A binder for this site on a Syntrophomonadaceae phosphoesterase faced a mixed chemical problem. Leucine, valine and aromatic side chains offered greasy surface to bury, but they lay among lysine, arginine, glutamate and glutamine, whose polar groups are costly to cover without a partner.

The binder was a nanobody, and each variant was built on the current lead and compared with it. All structures and binding outcomes here came from computation, not experiment. Numbering is sequential along each chain rather than following an antibody scheme.

Target sequence: MKIAVTGDTHGQVDKILKAIKKQQVDVIIFTGDYVRDARFLEEKLQLPVFSVAGNCDARGEEQQERQIELAQKKFFVTHGHRLYVKRGLQSLYYRAQEVEAQVAIFGHTHTPFCQEVEGIWLINPGSPTYPRGLNPKETYVIINVENNRIFPMVLSLN

Starting nanobody: EVQLQASGGGFVQPGGSLRLSCAASGATLIVLASGWFRQAPGKEREFVSAIEDAFFPFHYYADSVKGRFTISRDNSKNTVYLQMNSLRAEDTATYYCAWEFVDDSDDSSIYWGQGTQVTVSS

The predicted pose of the binder on its target:
Amino acid sequence: MKIAVTGDTHGQVDKILKAIKKQQVDVIIFTGDYVRDARFLEEKLQLPVFSVAGNCDARGEEQQERQIELAQKKFFVTHGHRLYVKRGLQSLYYRAQEVEAQVAIFGHTHTPFCQEVEGIWLINPGSPTYPRGLNPKETYVIINVENNRIFPMVLSLN
Amino acid sequence: EVQLQASGGGFVQPGGSLRLSCAASGATLIVLASGWFRQAPGKEREFVSAIEDAFFPFHYYADSVKGRFTISRDNSKNTVYLQMNSLRAEDTATYYCAWEFVDDSDDSSIYWGQGTQVTVSS
Repeated sequence: MKIAVTGDTHGQVDKILKAIKKQQVDVIIFTGDYVRDARFLEEKLQLPVFSVAGNCDARGEEQQERQIELAQKKFFVTHGHRLYVKRGLQSLYYRAQEVEAQVAIFGHTHTPFCQEVEGIWLINPGSPTYPRGLNPKETYVIINVENNRIFPMVLSLN
Repeated sequence: EVQLQASGGGFVQPGGSLRLSCAASGATLIVLASGWFRQAPGKEREFVSAIEDAFFPFHYYADSVKGRFTISRDNSKNTVYLQMNSLRAEDTATYYCAWEFVDDSDDSSIYWGQGTQVTVSS
């Protein structure tokens, strides 16, 4: 199974749409900001899109968190603002551990992160259009799940 | 207010070593990242190395410096270091440190040092 992960598009979707189309993925996970961008991707690509609301999305527009099973792996998905991910990932990790997820997907920072920490993958796709941080790069993530193993990869749009 | 003091530059022969340091003072904020950039005459500023603070500190390097440069940080001194080994003429540049902090309002800001010159020549 091949999963595309993106978010924090903030109304600019052309680059990420083209990039995901070339990857020929099975499903998209979208971390919020803006949920309407996830709906646009779903319409244009005709693929399942699992989205969560970000801090810039209207109240009630989408779920704040999701627990999703894909290829027999449990994914915890959040935008991360309510878990204070700009200050560190401890609350995210403990929340993922609490729900027994193998993968925790978050956004909000506009900075990619992709590391396995004590048996749980913590994955932030960054932003394909509005990157932040010391060395900002336009990014997204591809996750391959094969033979009961998880293979995430951060890809640059630059 | 945050102030950054970079030091450790100088003249060195090819194959030599230098250690840069950058101390942050006046910082009462949470560190998100600290790193080094460089700018050679007539070129744009380019990324060299950074430590990104997330679950634990992660170390990143530009391809041109991997295996030759090592970034480190002493949190008790609020100082980031760049150990530069096997220096080459193309490493000649002004080296700038940068620190990213998050404030109580969950907003982040990047602060830049004044730069220190590294010259690699015979």

In the starting model, the nanobody's CDR2 covered target Leu89, Gln90, Tyr93, Phe113, Gln115 and Val117. CDR3 reached target Lys86 and Arg87, while side chains from CDR1, CDR3 and the framework surrounded target Leu134.

## Variant 1: positions 100 and 110

The Glu100→Tyr/Ile110→Asp variant was predicted to bind more weakly than the starting design. Both original CDR3 residues touched target Leu134. Putting a charge beside that leucine may have been costly, but the variant had no reliable pose to confirm it.

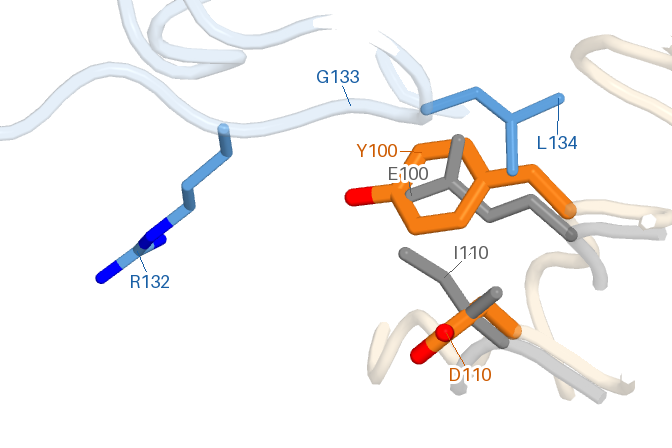
Glu100→Tyr/Ile110→Asp near target Arg132, Gly133 and Leu134, with old side chains gray, new ones orange and target residues blue. Throughout, dashed lines are the polar contacts of just the one model drawn; the description keeps to bonds found in a majority of the models.

## Variant 2: positions 103 and 110

There was reason to expect that Asp103→Tyr/Ile110→His made binding much weaker. In CDR3, Asp103's backbone had hydrogen-bonded to target Arg87. The new complex could not be placed confidently, though this was again a polar replacement for the isoleucine against target Leu134.

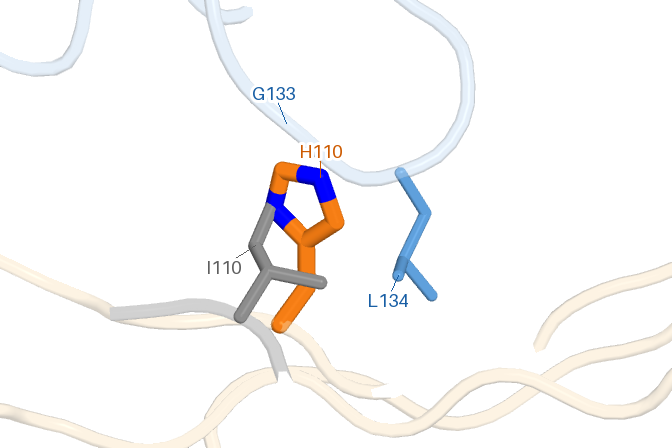
Ile110→His near target Gly133 and Leu134.

## Variant 3: position 57

According to the model, Pro57→Asp increased binding, and it became the current lead. Neither residue at this CDR2 position touched the target consistently. Removing proline's constraint may have let the loop resettle: the binder's Asp53 now met target Gly88 and hydrogen-bonded to the backbone of target Leu89, which Ala54 and Phe55 left.

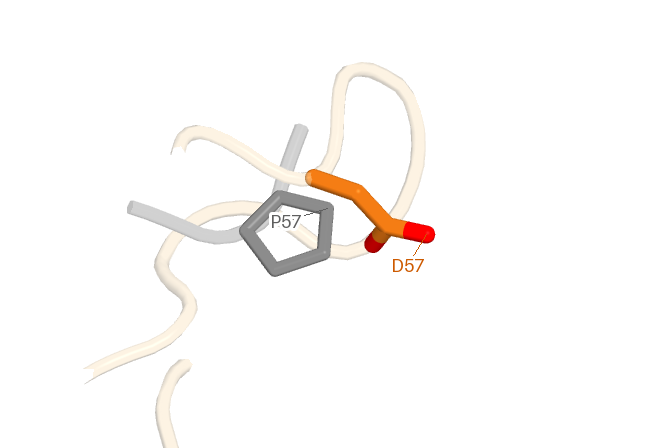
Pro57→Asp, with no target residue close enough to draw.

## Variant 4: positions 30 and 56

Predicted binding for Ile30→Lys/Phe56→Tyr was much stronger, and both substitutions were carried forward. In CDR1, Lys30 lay against target Arg87 as isoleucine had. In CDR2, Phe56 had been covering target Leu89, Gln90, Tyr93 and Val117, whereas Tyr56 hydrogen-bonded to target Glu118.

The binder's Asp53 lost its new contacts, Ala54 returned to target Leu89 and Phe113, and Glu52 also met Phe113. A hydroxyl suits a carboxylate partner, but neither substitution was tested alone.

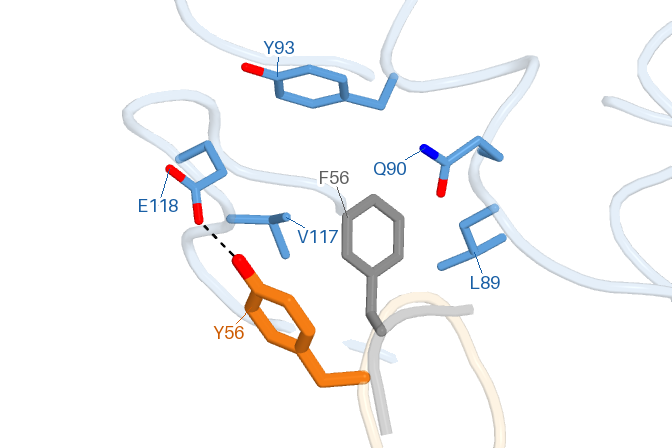
Phe56→Tyr with target Leu89, Gln90, Tyr93, Val117 and Glu118.

## Variant 5: positions 33 and 56

Ala33→Phe/Tyr56→Asp was expected to weaken binding greatly. Phe33 in CDR1 kept alanine's contact with target Leu134 and added Thr111, but Asp56 had no lasting partner. Aspartate is short and shares the charge of target Glu118, so it was probably a poor stand-in for tyrosine.

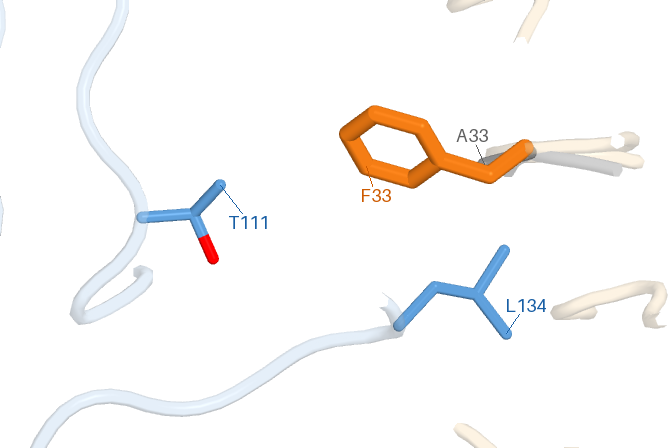
Ala33→Phe beside target Thr111 and Leu134.

## Variant 6: positions 32 and 56

In the model, Leu32→Val/Tyr56→Phe decreased binding. CDR1 position 32 only grazed target Lys86 either way. Without the hydroxyl, Phe56 lost the hydrogen bond to target Glu118 and rested on Val117, which suggested that the polar tip mattered.

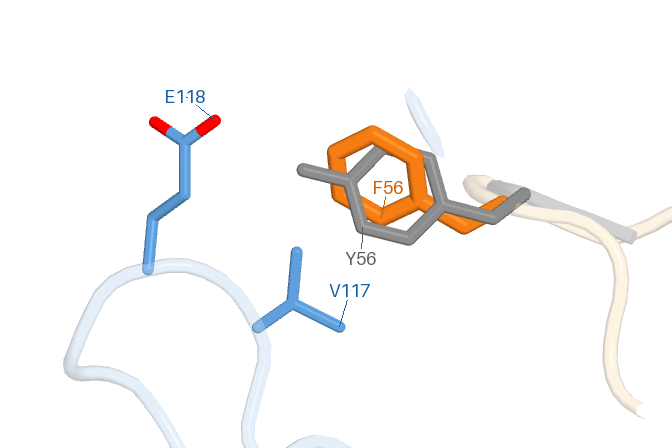
Tyr56→Phe near target Val117 and Glu118.

## Variant 7: positions 32 and 98

The Leu32→Trp/Ala98→Phe variant had far weaker predicted binding. Leu32 and CDR3's Ala98 had only brushed target Lys86 and Leu134, respectively. Two large rings may have crowded the loops, but no dependable pose emerged to explain the loss.

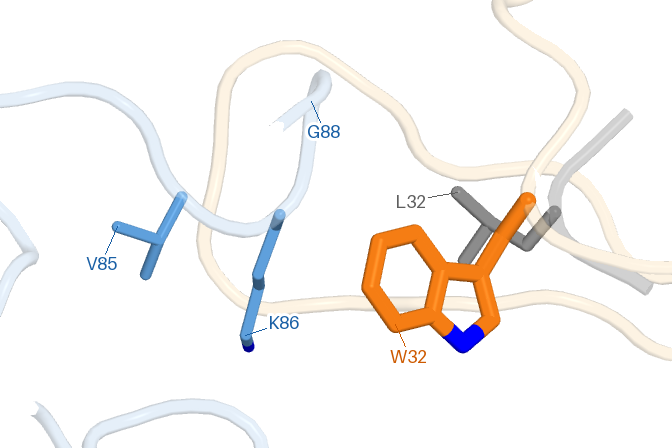
Leu32→Trp near target Val85, Lys86 and Gly88.

## Variant 8: position 58

Phe58→Leu alone was expected to make binding much weaker. Leucine still touched target Phe113 and Gln115, but its CDR2 neighbors loosened, with Glu52 leaving target Phe113 and Ala54 leaving target Leu89. A flat aromatic ring apparently supported this patch better than a branched aliphatic chain.

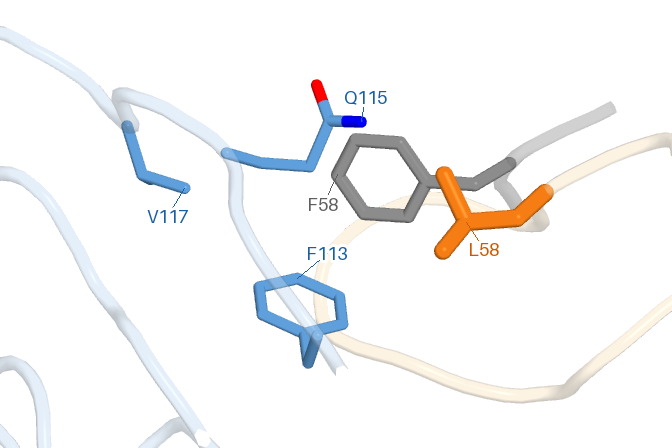
Phe58→Leu with target Phe113, Gln115 and Val117.

## Variant 9: positions 50 and 102

Ala50→Ile/Val102→Leu increased modelled binding and became the current lead. Both enlargements turned glancing contacts into real packing: Ile50 in CDR2 against target Leu134, and Leu102 in CDR3 against target Lys86 and Arg87, whose long carbon stems can suit a hydrophobic neighbor.

The binder's Phe55 gained a backbone hydrogen bond to target Gln90, while Asp103 lost its bond to target Arg87. The credit could not be split between the substitutions.

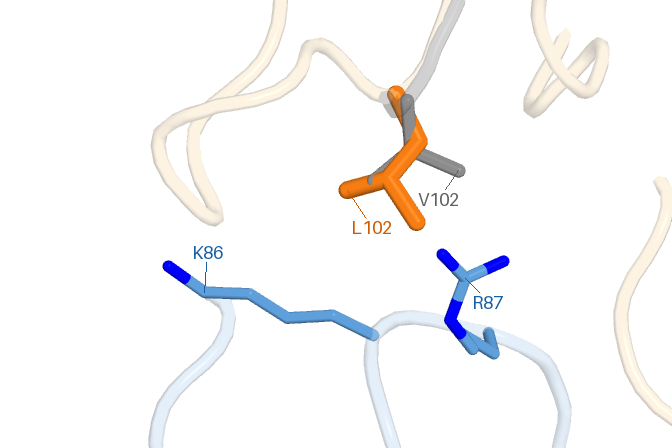
Val102→Leu beside target Lys86 and Arg87.

## Variant 10: positions 58 and 102

For Phe58→Thr/Leu102→Pro, predicted binding fell far below the lead's. Thr58 hydrogen-bonded to target Gln115 but gave up the packing against Phe113, and Pro102 kept target Arg87 but lost Lys86. The polar bond evidently did not repay the lost surface.

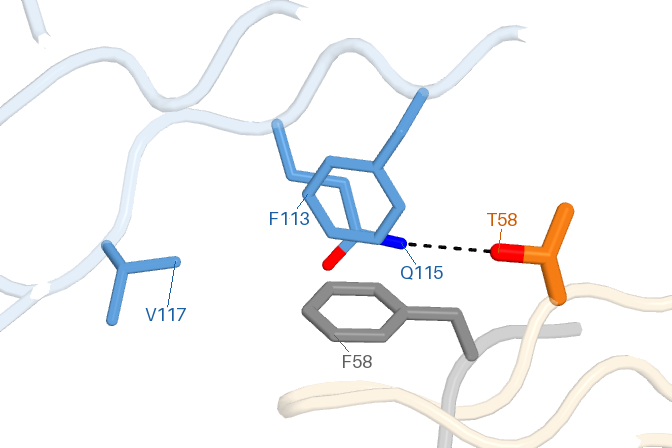
Phe58→Thr with target Phe113, Gln115 and Val117.

## Variant 11: positions 55 and 100

There were grounds to expect much weaker binding from Phe55→Ala/Glu100→Asp. Phe55 had spanned target Leu89, Gln90, Tyr93 and Val117, and alanine held none of them steadily. Asp100 still touched target Leu134, leaving the missing ring as the likelier cause.

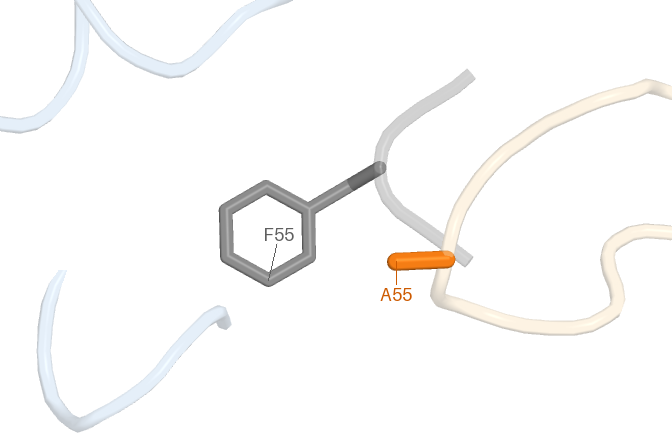
Phe55→Ala, with the old binder laid onto the new pose and no target residue close enough to draw.

## Variant 12: positions 32 and 55

According to the model, Leu32→Ile/Phe55→Arg sharply decreased binding. Ile32 remained peripheral. Arg55 hydrogen-bonded to target Gln90 and formed a salt bridge with Glu118, but abandoned Leu89, Tyr93 and Val117. Charge pairing seemed a poor trade for covering that hydrophobic patch.

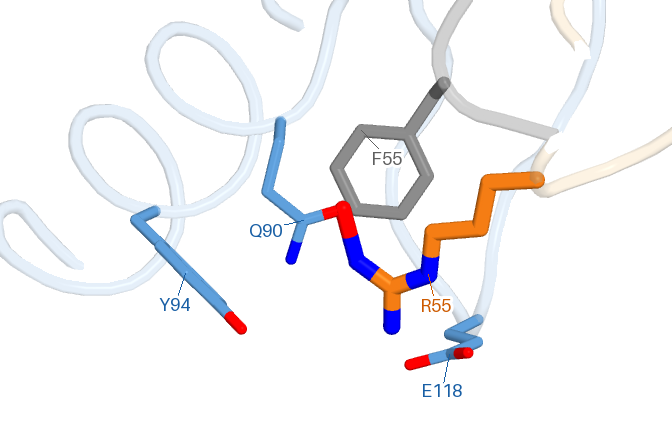
Phe55→Arg near target Gln90, Tyr94 and Glu118, with the old binder laid onto the new pose.

## Variant 13: positions 52 and 55

The Glu52→Asp/Phe55→Asn variant was predicted to bind far more weakly. The shorter Asp52 hardly reached target Phe113. Asn55 sat against target Leu89 and Phe113, which the binder's Ala54 vacated, and a small amide probably could not replace the ring's coverage.

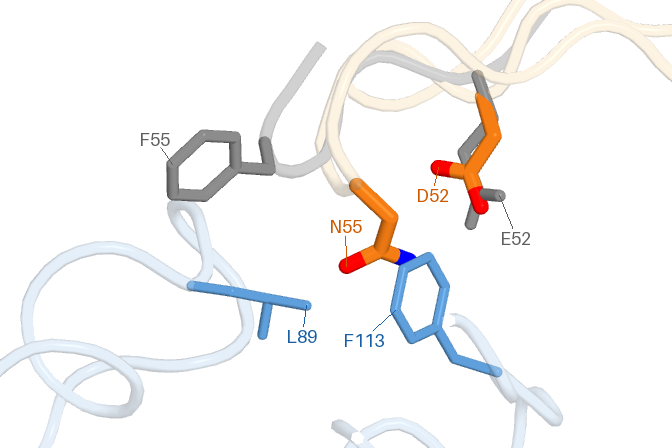
Glu52→Asp/Phe55→Asn near target Leu89 and Phe113, with the old binder laid onto the new pose.

## Variant 14: positions 33 and 54

Ala33→Ile/Ala54→Met was expected to weaken binding substantially. Both kept their target partners, and Met54 added a backbone-to-backbone hydrogen bond with target Leu89. However, the binder's Ile50 lost target Leu134 and framework Phe47 lost target Asn135, so the extra bulk may have shifted the fit.

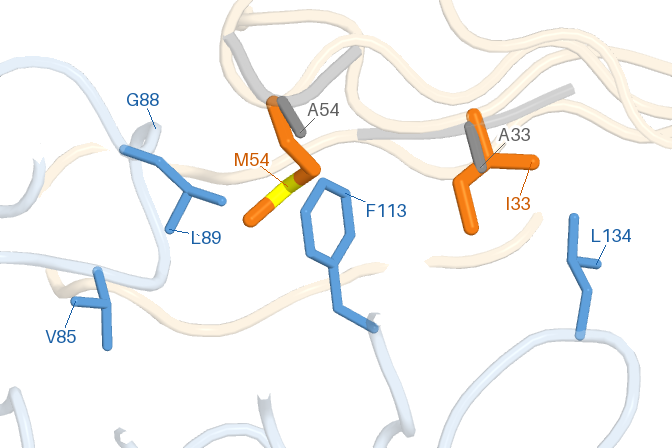
Ala33→Ile/Ala54→Met with target Val85, Gly88, Leu89, Phe113 and Leu134.

## Variant 15: positions 32 and 106

In the model, Leu32→Tyr/Asp106→Arg reduced binding. Tyr32 still only skimmed target Lys86. In CDR3, Asp106's backbone had hydrogen-bonded to that lysine, whereas Arg106 merely brushed it and target Arg132, plausibly because like charges repelled.

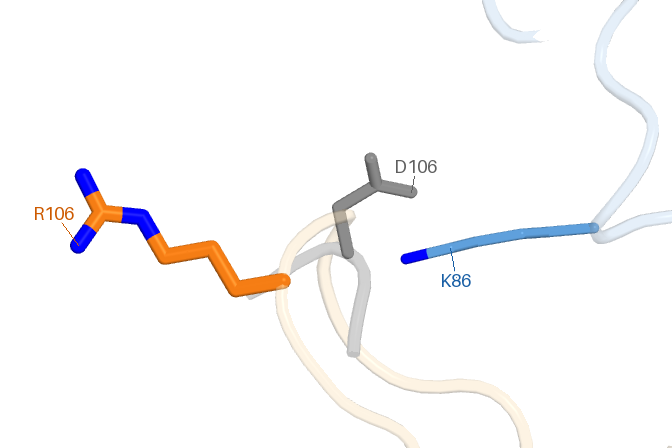
Asp106→Arg near target Lys86, with the old binder laid onto the new pose.

## Variant 16: positions 55 and 100

Predicted binding for Phe55→Trp/Glu100→Asp was much weaker than the lead's. Trp55 covered the same target residues as phenylalanine but lost the backbone hydrogen bond to target Gln90, and the binder's Glu52 and Ala54 left target Phe113. The ring may have been too large, although Asp100, still against target Leu134, could have contributed.

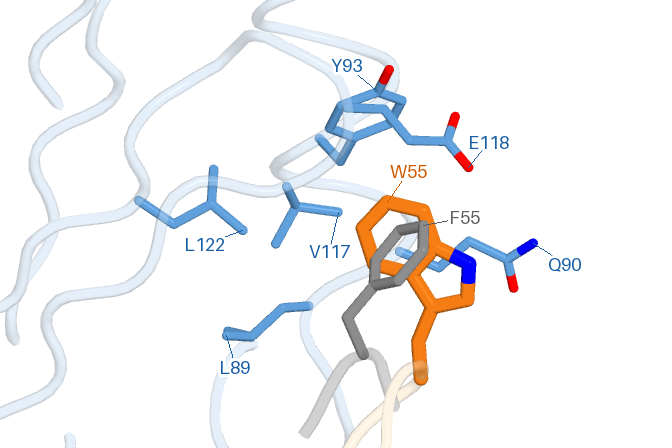
Phe55→Trp with target Leu89, Gln90, Tyr93, Val117, Glu118 and Leu122.

## Variant 17: positions 32 and 99

Leu32→Gln/Trp99→Met was expected to make binding neither stronger nor weaker, and the lead stood. Gln32 gained a hydrogen bond to the backbone of target Lys86, while Met99 in CDR3 grazed target Leu134 as tryptophan had. Around target Arg87, the binder's Asp103 regained its backbone bond but Lys30 lost contact.

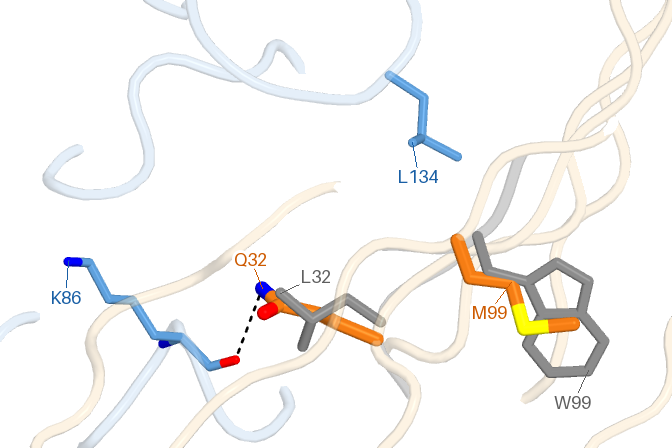
Leu32→Gln/Trp99→Met near target Lys86 and Leu134.

## What this target wants

The best design was variant 9, carrying Ile30→Lys/Ala50→Ile/Phe56→Tyr/Pro57→Asp/Val102→Leu. It had a confidently modelled interface and was predicted to bind far better than the start.

Final nanobody: EVQLQASGGGFVQPGGSLRLSCAASGATLKVLASGWFRQAPGKEREFVSIIEDAFYDFHYYADSVKGRFTISRDNSKNTVYLQMNSLRAEDTATYYCAWEFLDDSDDSSIYWGQGTQVTVSS

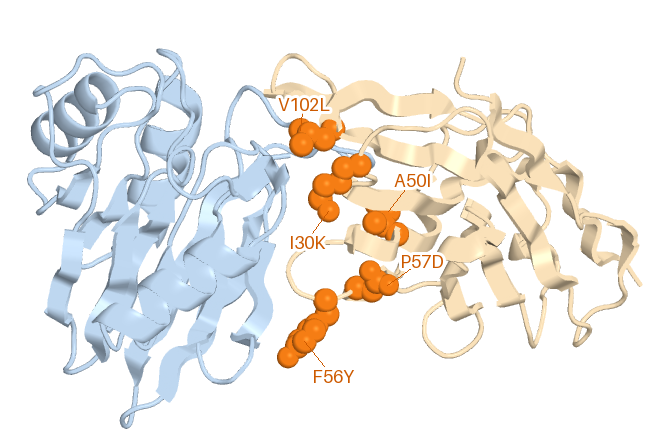
The whole final complex, with the target pale blue, the binder pale orange and side chains that differ from the start as orange spheres.

The predictions favored an aromatic CDR2: Phe55 over target Leu89, Gln90, Tyr93 and Val117, Tyr56 hydrogen-bonding to target Glu118, and Phe58 against target Phe113 and Gln115. Aspartate beat proline at binder position 57, apparently indirectly.

Around target Leu134, they favored the binder's hydrophobic Ile50 and Ile110, alongside Ala33, framework Phe37 and Glu100. At the target's basic edge, the preferred design set Leu102 against Lys86 and Arg87, Lys30 against Arg87, Asp106 beside Lys86, and Asp107 in a salt bridge with Arg132.

Most substitutions came in pairs, so individual preferences remain inferences. Still, the predictions argued against replacing the binder's Phe55 or Phe58, even for a new polar bond, and against dropping the Tyr56 hydroxyl, enlarging Ala33 and Ala54, making position 110 polar or putting a positive charge at 106.